# A nanobody against a Vibrio tapetis sulphur carrier protein

The binder covers a patch of the Vibrio tapetis sulphur carrier protein where an exposed strand runs beside a helix. Hydrophobic side chains fill the middle, and charged ones line the rim. All structures and effects on binding described here are predicted by a model, not measured in a laboratory.

Target sequence: MSIEIVINGKPVALTGVLLVEEMLEKLELSSSGCALAINGDIIPRGQWRDVSVNQGDEISLFQAIAGG

Starting nanobody: QVQLVESGGGLVQTGGSLRLSCAASGRTSSIKAMGWFRQAPGKEREFVSSITRDGVFMFYANSVKGRFTISRDNAKNTVYLQMNSLKAEDTAVYYCAAPRRVLFFDDDPDEYNYWGQGTQVTVSS

Predicted starting complex, target first:
């Protein structure tokens, strides 16, 4: 079973059900200064373990770069 | 060192289908994703699709969504691109590629350090 989502405007298919935290871990982004929105709603880092990635989600990933 | 070898290109009519294969050999344990780019004459290489090594994520360019399906056989270190509903605009040399690291949505060819030789796909109307 796969679901279809959009990340940063790009179509993505994924197999299985993933939490946001699991998605970011598999993409090796969990330790970065990443910010994330789903369907226009910013999802704070503290909620990443509680929010699922669902069919049709539009995900925006932002790389926050601290100055030095 | 990693070697990528494409196969499956050819001539097909509009609306037809082709399946491309890309076999990886060598030190493949360092490869965490594989994908496809294409280049039409006079154009820059453009991202088509990629799949992570665990097969959980499959990325697509908007122009091929719904028509192309990427998959992999981990036992063979081989990635497949099933191309359906082909259009004249799909005519290009298709290159298999692997990035330096796991970069989701990296459509920049400069982030890929392993490339195959390319296979020609020609879609006639």
């Amino acid at each position: 079973m796969s679901i279809e989502i959009v990340i940063n405007g790009k179509p993505v298919a994924l197999t299985g059900v993933l939490l946001v935290e699991e998605m970011l871990e598999k993409l090796e982004l969990s330790s970065s200064g990443c910010a994330l929105a789903i369907n226009g709603d910013i999802i704070p880092r503290g909620q990443w373990r509680d929010v699922s990635v669902n069919q049709g989600d539009e995900i925006s990933l932002f790389q926050a770069i601290a100055g030095g | 060192q990693v070697q990528l070898v494409e196969s499956g290109g050819g001539l097909v009519q509009t609306g037809g289908s082709l399946r491309l294969s890309c076999a990886a050999s060598g030190r493949t344990s360092s490869i965490k994703a594989m994908g496809w780019f294409r280049q039409a004459p006079g154009k820059e290489r453009e991202f088509v699709s990629s799949i992570t090594r665990d097969g959980v994520f499959m990325f697509y360019a908007n122009s091929v969504k719904g028509r192309f399906t990427i998959s992999r056989d981990n036992a063979k270190n081989t990635v497949y691109l099933q191309m359906n509903s082909l259009k004249a605009e799909d005519t290009a040399v298709y290159y298999c590629a692997a990035p330096r690291r796991v970069l989701f949505f990296d459509d920049d060819p400069d982030e890929y350090n392993y490339w195959g030789q390319g296979t020609q796909v020609t879609v006639s109307s």

Numbering runs sequentially along each chain, without an antibody numbering scheme. Initially, the binder's Val56, Met58 and Tyr60 form backbone hydrogen bonds with the target's Thr15, Ala13 and Pro11, while its Phe57 and Phe104 lie against hydrophobic residues. Binder Lys32, Asp54 and Asp107 form salt bridges with target Glu28, Lys26 and Lys10, respectively.

Mutations always refer to the binder. Each mutant is made from and compared with the reference, the best design so far, which changes only when a mutant beats it.

## 1. K32R

K32R is about level with the reference by the score. In CDR1, arginine forms the same salt bridge to target Glu28 as lysine, so either positive side chain appears to serve. Lys32 stays.

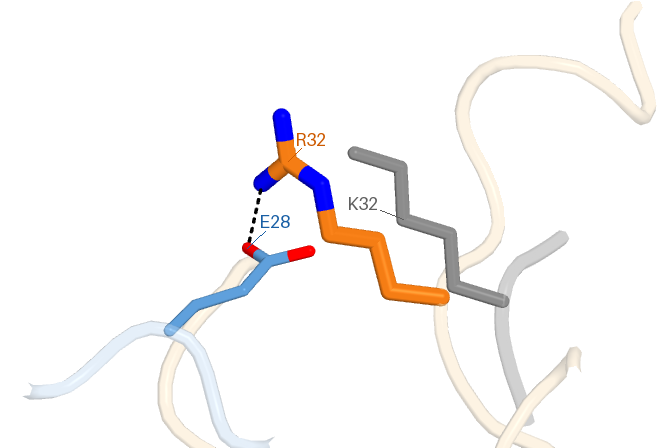
K32R beside target Glu28, with the old side chain gray, the new one orange and target residues blue, as in all close-ups. These views use one predicted model apiece and draw its polar contacts as dashes; the text follows the consensus of the predictions, so the two can differ.

## 2. F57Y and F104Y

Together, F57Y and F104Y are far inferior by the score, and the mutant has no reliable placement. In the reference, Phe57 of CDR2 nestles among target Leu14, Leu18, Met23, Lys26 and Leu27. Phe104 of CDR3 meets target Ile7, Leu27, Leu29 and Leu61. Burying a hydroxyl without a hydrogen-bond partner could be costly at either site.

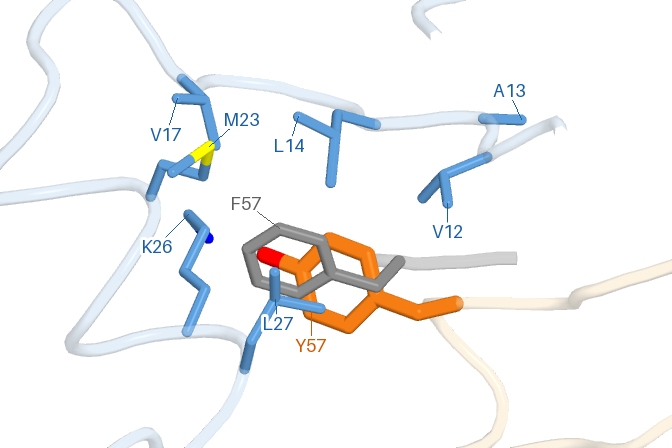
F57Y near target Leu14, Met23, Lys26 and Leu27.

## 3. F105Y

The score shows no real change for F105Y, which is not kept. The CDR3 ring still rests on target Lys10 but leaves Ile7, and binder Phe104 loses target Leu27. These contacts seem dispensable here.

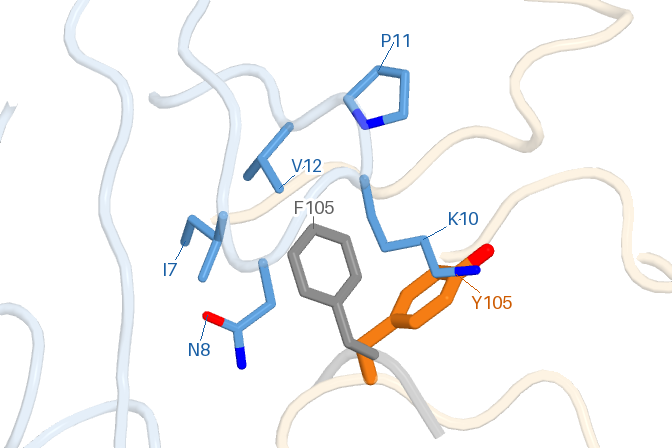
F105Y near target Ile7 and Lys10.

## 4. D54T, F57H, F59M and D107N

D54T, F57H, F59M and D107N give a far inferior score. The model cannot place this mutant with confidence. It lacks the charges that paired with target Lys26 and Lys10, has polar histidine at hydrophobic position 57, and loses the ring that covered target Val12. Any of these could contribute.

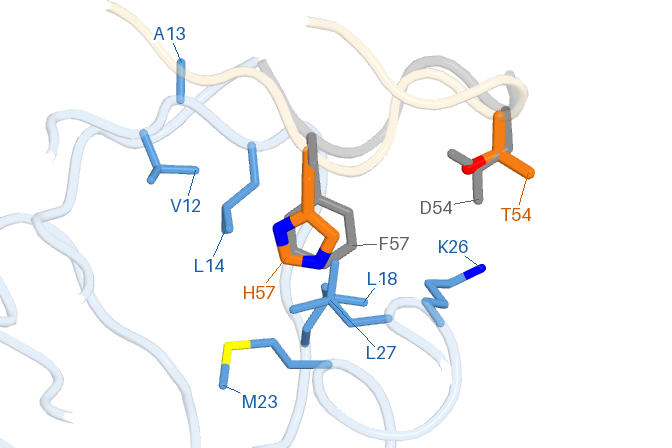
F57H and D54T laid onto the reference pose, near target Leu14, Met23, Lys26 and Leu27.

## 5. K32R and A33E

With K32R and A33E, the mutant is inferior by the score, and its pose is uncertain. K32R alone was neutral, which points to A33E. Binder Ala33 has no lasting target contact, but glutamate might disturb the loop or offset the positive charge facing target Glu28.

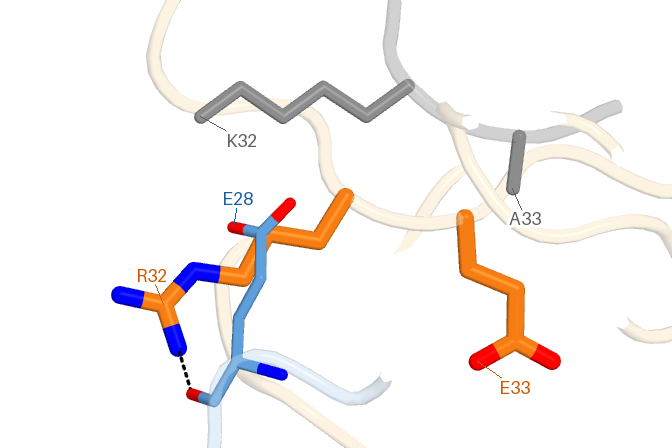
K32R and A33E with target Glu28.

## 6. F57D and F59M

F57D with F59M proves far inferior by the score. No dependable pose emerges. Aspartate probably suits the target's Leu14, Met23 and Leu27 poorly, although replacing the ring over target Val12 may also matter.

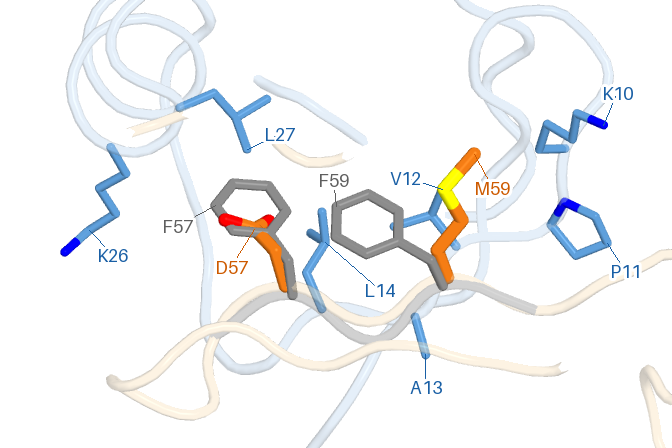
F57D and F59M laid onto the reference pose, near target Val12, Leu14 and Leu27.

## 7. F57I

F57I is far superior by the score and becomes the reference. Isoleucine retains contact with target Leu14, Leu18, Lys26 and Leu27, though not Met23, and binder Phe59 now reaches target Leu27. The smaller, branched side chain plausibly fits this hollow better and lets its neighbour settle closer.

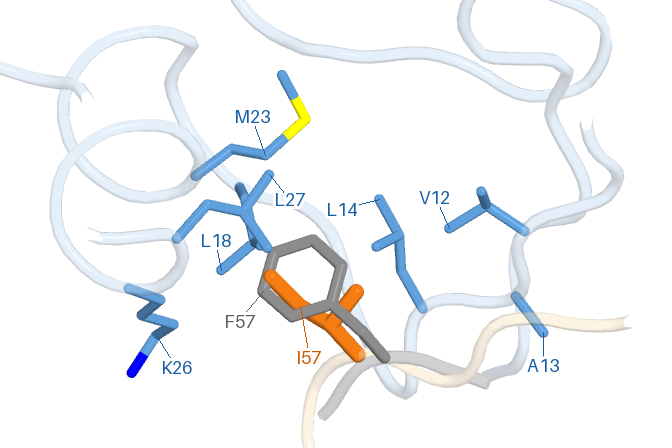
F57I among target Leu14, Leu18, Met23, Lys26 and Leu27.

## 8. V102D and F104Y

By the score, V102D with F104Y is inferior. Binder Val102 lay against target Leu27 and Glu28, whereas aspartate brings a like charge close to that glutamate. Tyr104 keeps target Leu27 but loses Ile7, Leu29 and Leu61. Repulsion and poorer packing are both plausible causes.

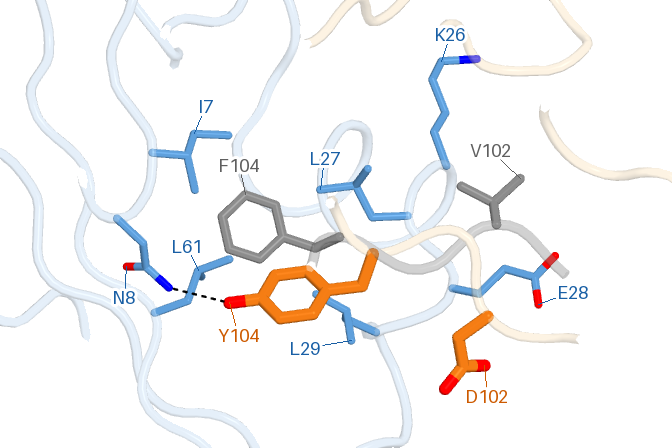
F104Y and V102D near target Ile7, Leu27, Glu28, Leu29 and Leu61.

## 9. G55R, V56I, R101A and F105Y

The combination of G55R, V56I, R101A and F105Y is far inferior by the score. Position 55 still grazes target Thr15, and Ile56 keeps valine's contacts. Positions 101 and 105 lose only faint contacts, with target Glu28 and with Asn8 and Lys10. These small changes do not explain the drop, though losing glycine might strain CDR2.

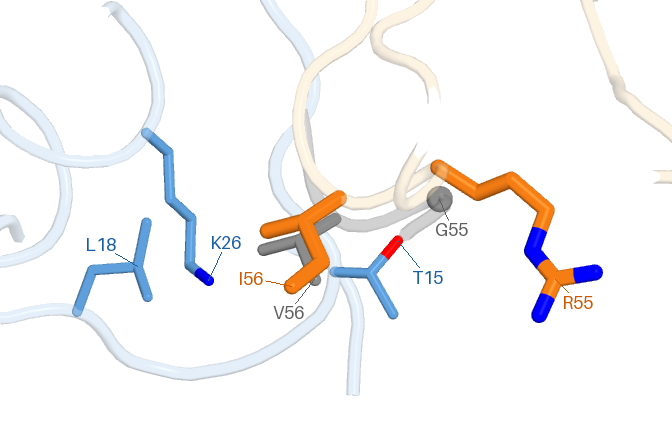
V56I and G55R near target Thr15, Leu18 and Lys26.

## 10. A33F and L103P

A33F and L103P yield a superior score, and both enter the reference. Neither position touches the target consistently before or after, so direct contacts offer no explanation. Phenylalanine might brace the loops, or proline might stiffen CDR3.

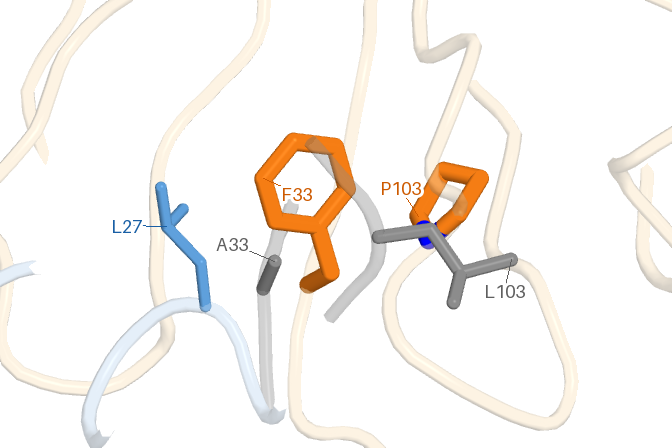
L103P and A33F with target Leu27.

## 11. I57D

I57D is far inferior by the score, leaving no trustworthy pose. In the current reference, Ile57 touches target Leu14, Leu18, Met23, Lys26 and Leu27. This single mutation isolates the position: stripping water from a carboxylate in such greasy surroundings probably costs more than nearby Lys26 can repay.

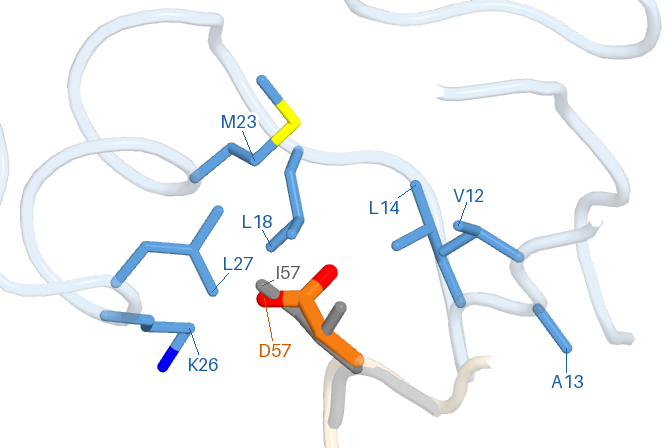
I57D laid onto the reference pose, among target Leu14, Leu18, Met23, Lys26 and Leu27.

## 12. I57V, M58A, F59R and F104V

The mutant carrying I57V, M58A, F59R and F104V is far inferior by the score. Its placement is unresolved. In the reference, binder Met58 covers target Ala13 and Leu14, Phe59 covers Val12 and Leu27, and Phe104 now meets Leu29, Leu61, Phe62 and Gln63. Shrinking three side chains and charging a fourth likely removes too much hydrophobic packing.

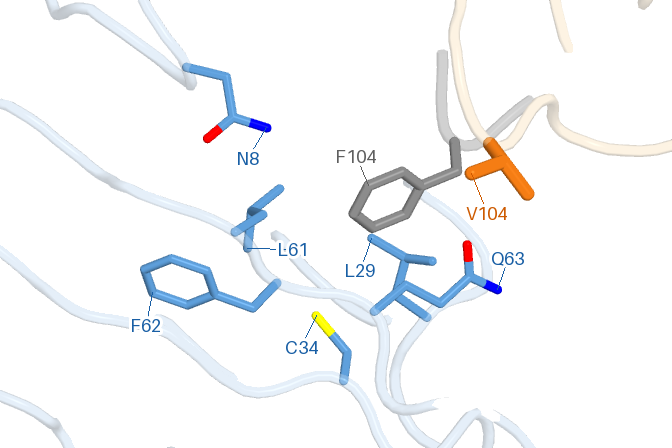
F104V laid onto the reference pose, near target Leu29, Leu61, Phe62 and Gln63.

## 13. V56L and F104H

V56L with F104H comes out inferior by the score. Leu56 preserves the backbone bond to target Thr15 and contact with Lys26, but trades packing on Leu18 for Thr15. His104 retains only target Leu29. The more polar ring's lost packing is a likely cause, though it is not tested alone.

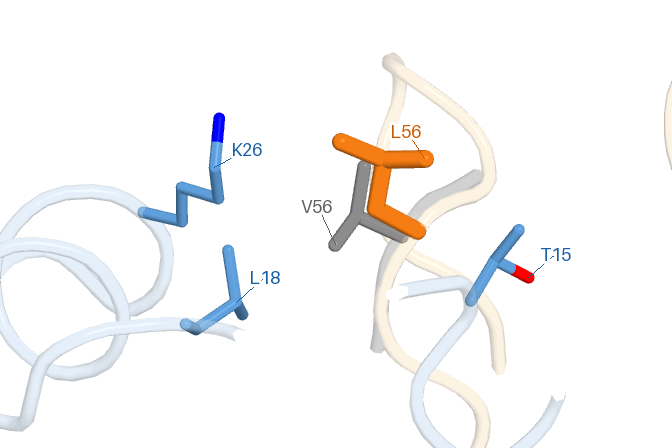
V56L near target Thr15, Leu18 and Lys26.

## 14. K32A, V56I, F59V and F104I

An inferior score follows K32A, V56I, F59V and F104I. Ala32 touches target Glu28 without a salt bridge, Ile56 behaves like valine, and Val59 exchanges target Leu27 for Lys10. Ile104 abandons phenylalanine's site for target Leu27.

Binder Pro103 and Phe105 gain hydrophobic contacts, while Val102 loses its packing and Met58 leaves target Leu14. The rearrangement apparently fails to compensate for the losses.

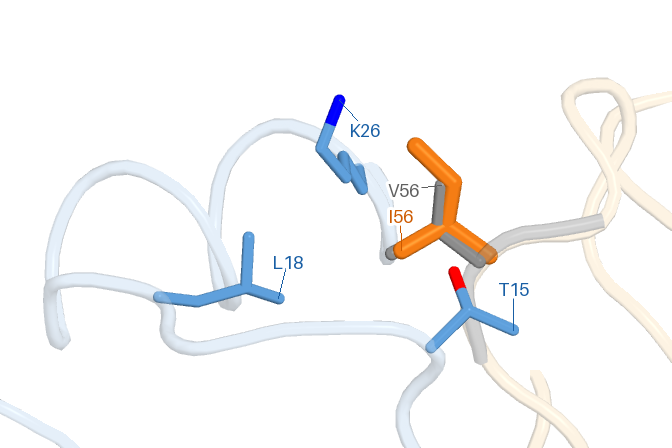
V56I beside target Thr15, Leu18 and Lys26.

## 15. K32R, D54L, I57V and R101V

K32R, D54L, I57V and R101V together are far inferior by the score. The model finds no convincing pose. Leu54 cannot form aspartate's salt bridge with target Lys26, and Val57 may underfill the hollow. Val101 also removes a positive charge that brushed target Glu28. Their shares cannot be separated.

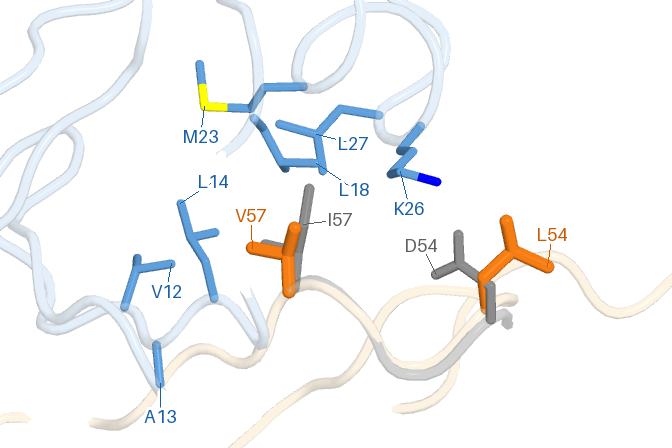
I57V and D54L laid onto the reference pose, near target Leu14, Met23, Lys26 and Leu27.

## 16. K32R, V56D, P99A and D106P

K32R, V56D, P99A and D106P make a mutant that is superior by the score, and all four pass into the reference. Asp56 keeps the backbone bond to target Thr15, exchanges Leu18 for Val17, and adds a salt bridge to Lys26. Arg32 still pairs with target Glu28. Position 99 remains out of steady contact, and Pro106 gives up aspartate's salt bridge to target Lys10.

The new charge pair may help, but so may a changed CDR3 shape.

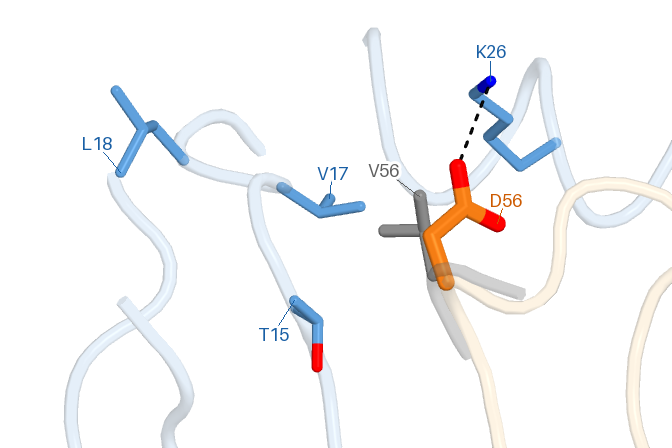
V56D near target Thr15, Val17, Leu18 and Lys26.

## 17. D56V and I57F

Restoring the starting residues with D56V and I57F is inferior by the score. Val56 retains the backbone bond but loses the salt bridge to target Lys26 and contact with Val17. Phe57 adds target Leu18 to isoleucine's contacts. As mutant 7 also suggests, touching more residues need not mean fitting better.

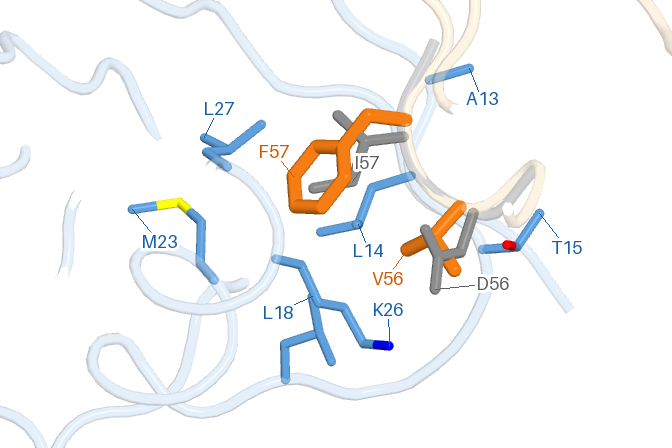
I57F and D56V near target Leu14, Thr15, Leu18, Lys26 and Leu27.

## 18. D54E, I57G, F59L and F104H

The score for D54E, I57G, F59L and F104H is far inferior. The binder's position is again uncertain. Glu54 retains the charge that faced target Lys26, but Gly57 presumably empties the hollow by Leu14 and Met23. Leu59 and His104 also replace phenylalanines that packed on target Val12 and Leu61, respectively.

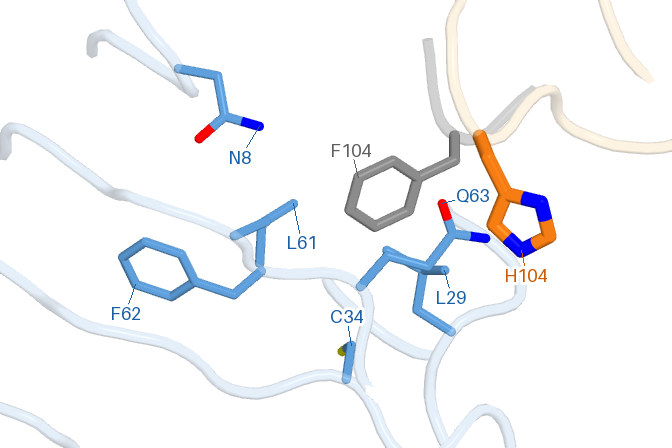
F104H laid onto the reference pose, near target Leu29, Leu61, Phe62 and Gln63.

## 19. R32L, R101T, F104Y and D107F

With R32L, R101T, F104Y and D107F, the design is far inferior by the score. Leu32 and Phe107 still touch target Glu28 and Lys10 but cannot form salt bridges, and Thr101 loses arginine's glancing contact with Glu28. Tyr104 hydrogen-bonds to the backbone of target Gln63 while leaving Leu29, Leu61 and Phe62.

Binder Phe47 also loses target Lys10, and Val102 loses its backbone bond to target Glu28. One new hydrogen bond seems insufficient compensation.

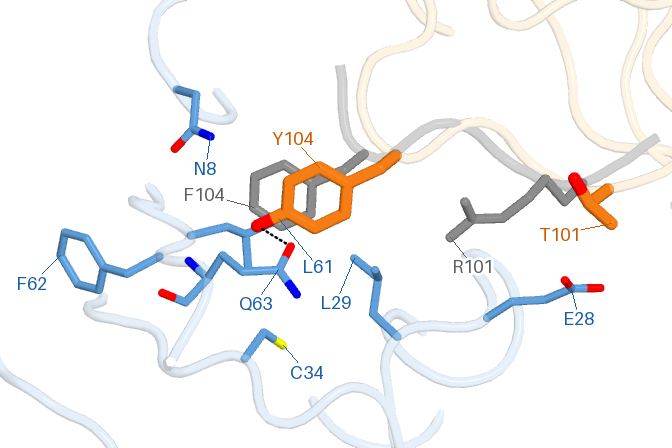
F104Y and R101T near target Glu28, Leu29, Leu61, Phe62 and Gln63.

## The final design

Mutant 16 is the best overall, far superior to the start by the score, with a confidently predicted interface. It carries K32R, A33F, V56D, F57I, P99A, L103P and D106P.

Final sequence: QVQLVESGGGLVQTGGSLRLSCAASGRTSSIRFMGWFRQAPGKEREFVSSITRDGDIMFYANSVKGRFTISRDNAKNTVYLQMNSLKAEDTAVYYCAAARRVPFFPDDPDEYNYWGQGTQVTVSS

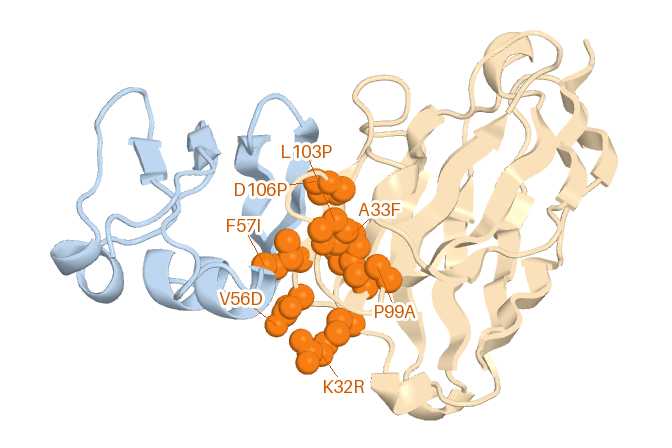
The final complex, with the target pale blue, the binder pale orange and side chains that differ from the start as orange spheres.

## What this target wants from a binder

The predictions favor a binder whose residues 56, 58 and 60 pair through their backbones with target Thr15, Ala13 and Pro11. Position 57 has the clearest side-chain preference: isoleucine, filling the hollow among target Leu14, Met23, Lys26 and Leu27. Phenylalanine serves less well, and aspartate very poorly.

Further hydrophobic packing comes from binder Phe59 on target Val12 and Leu27, Val102 on Leu27, and Phe104 on Leu29, Leu61 and Phe62. Every mutant replacing one of these is inferior, although none does so alone.

At the rim, the predictions favor complementary charges: binder lysine or arginine at 32 for target Glu28, aspartates at 54 and 56 for Lys26, and aspartate at 107 for Lys10. They disfavor designs that strip these salt bridges, put an acid near target Glu28, or bring polar groups into the hydrophobic centre.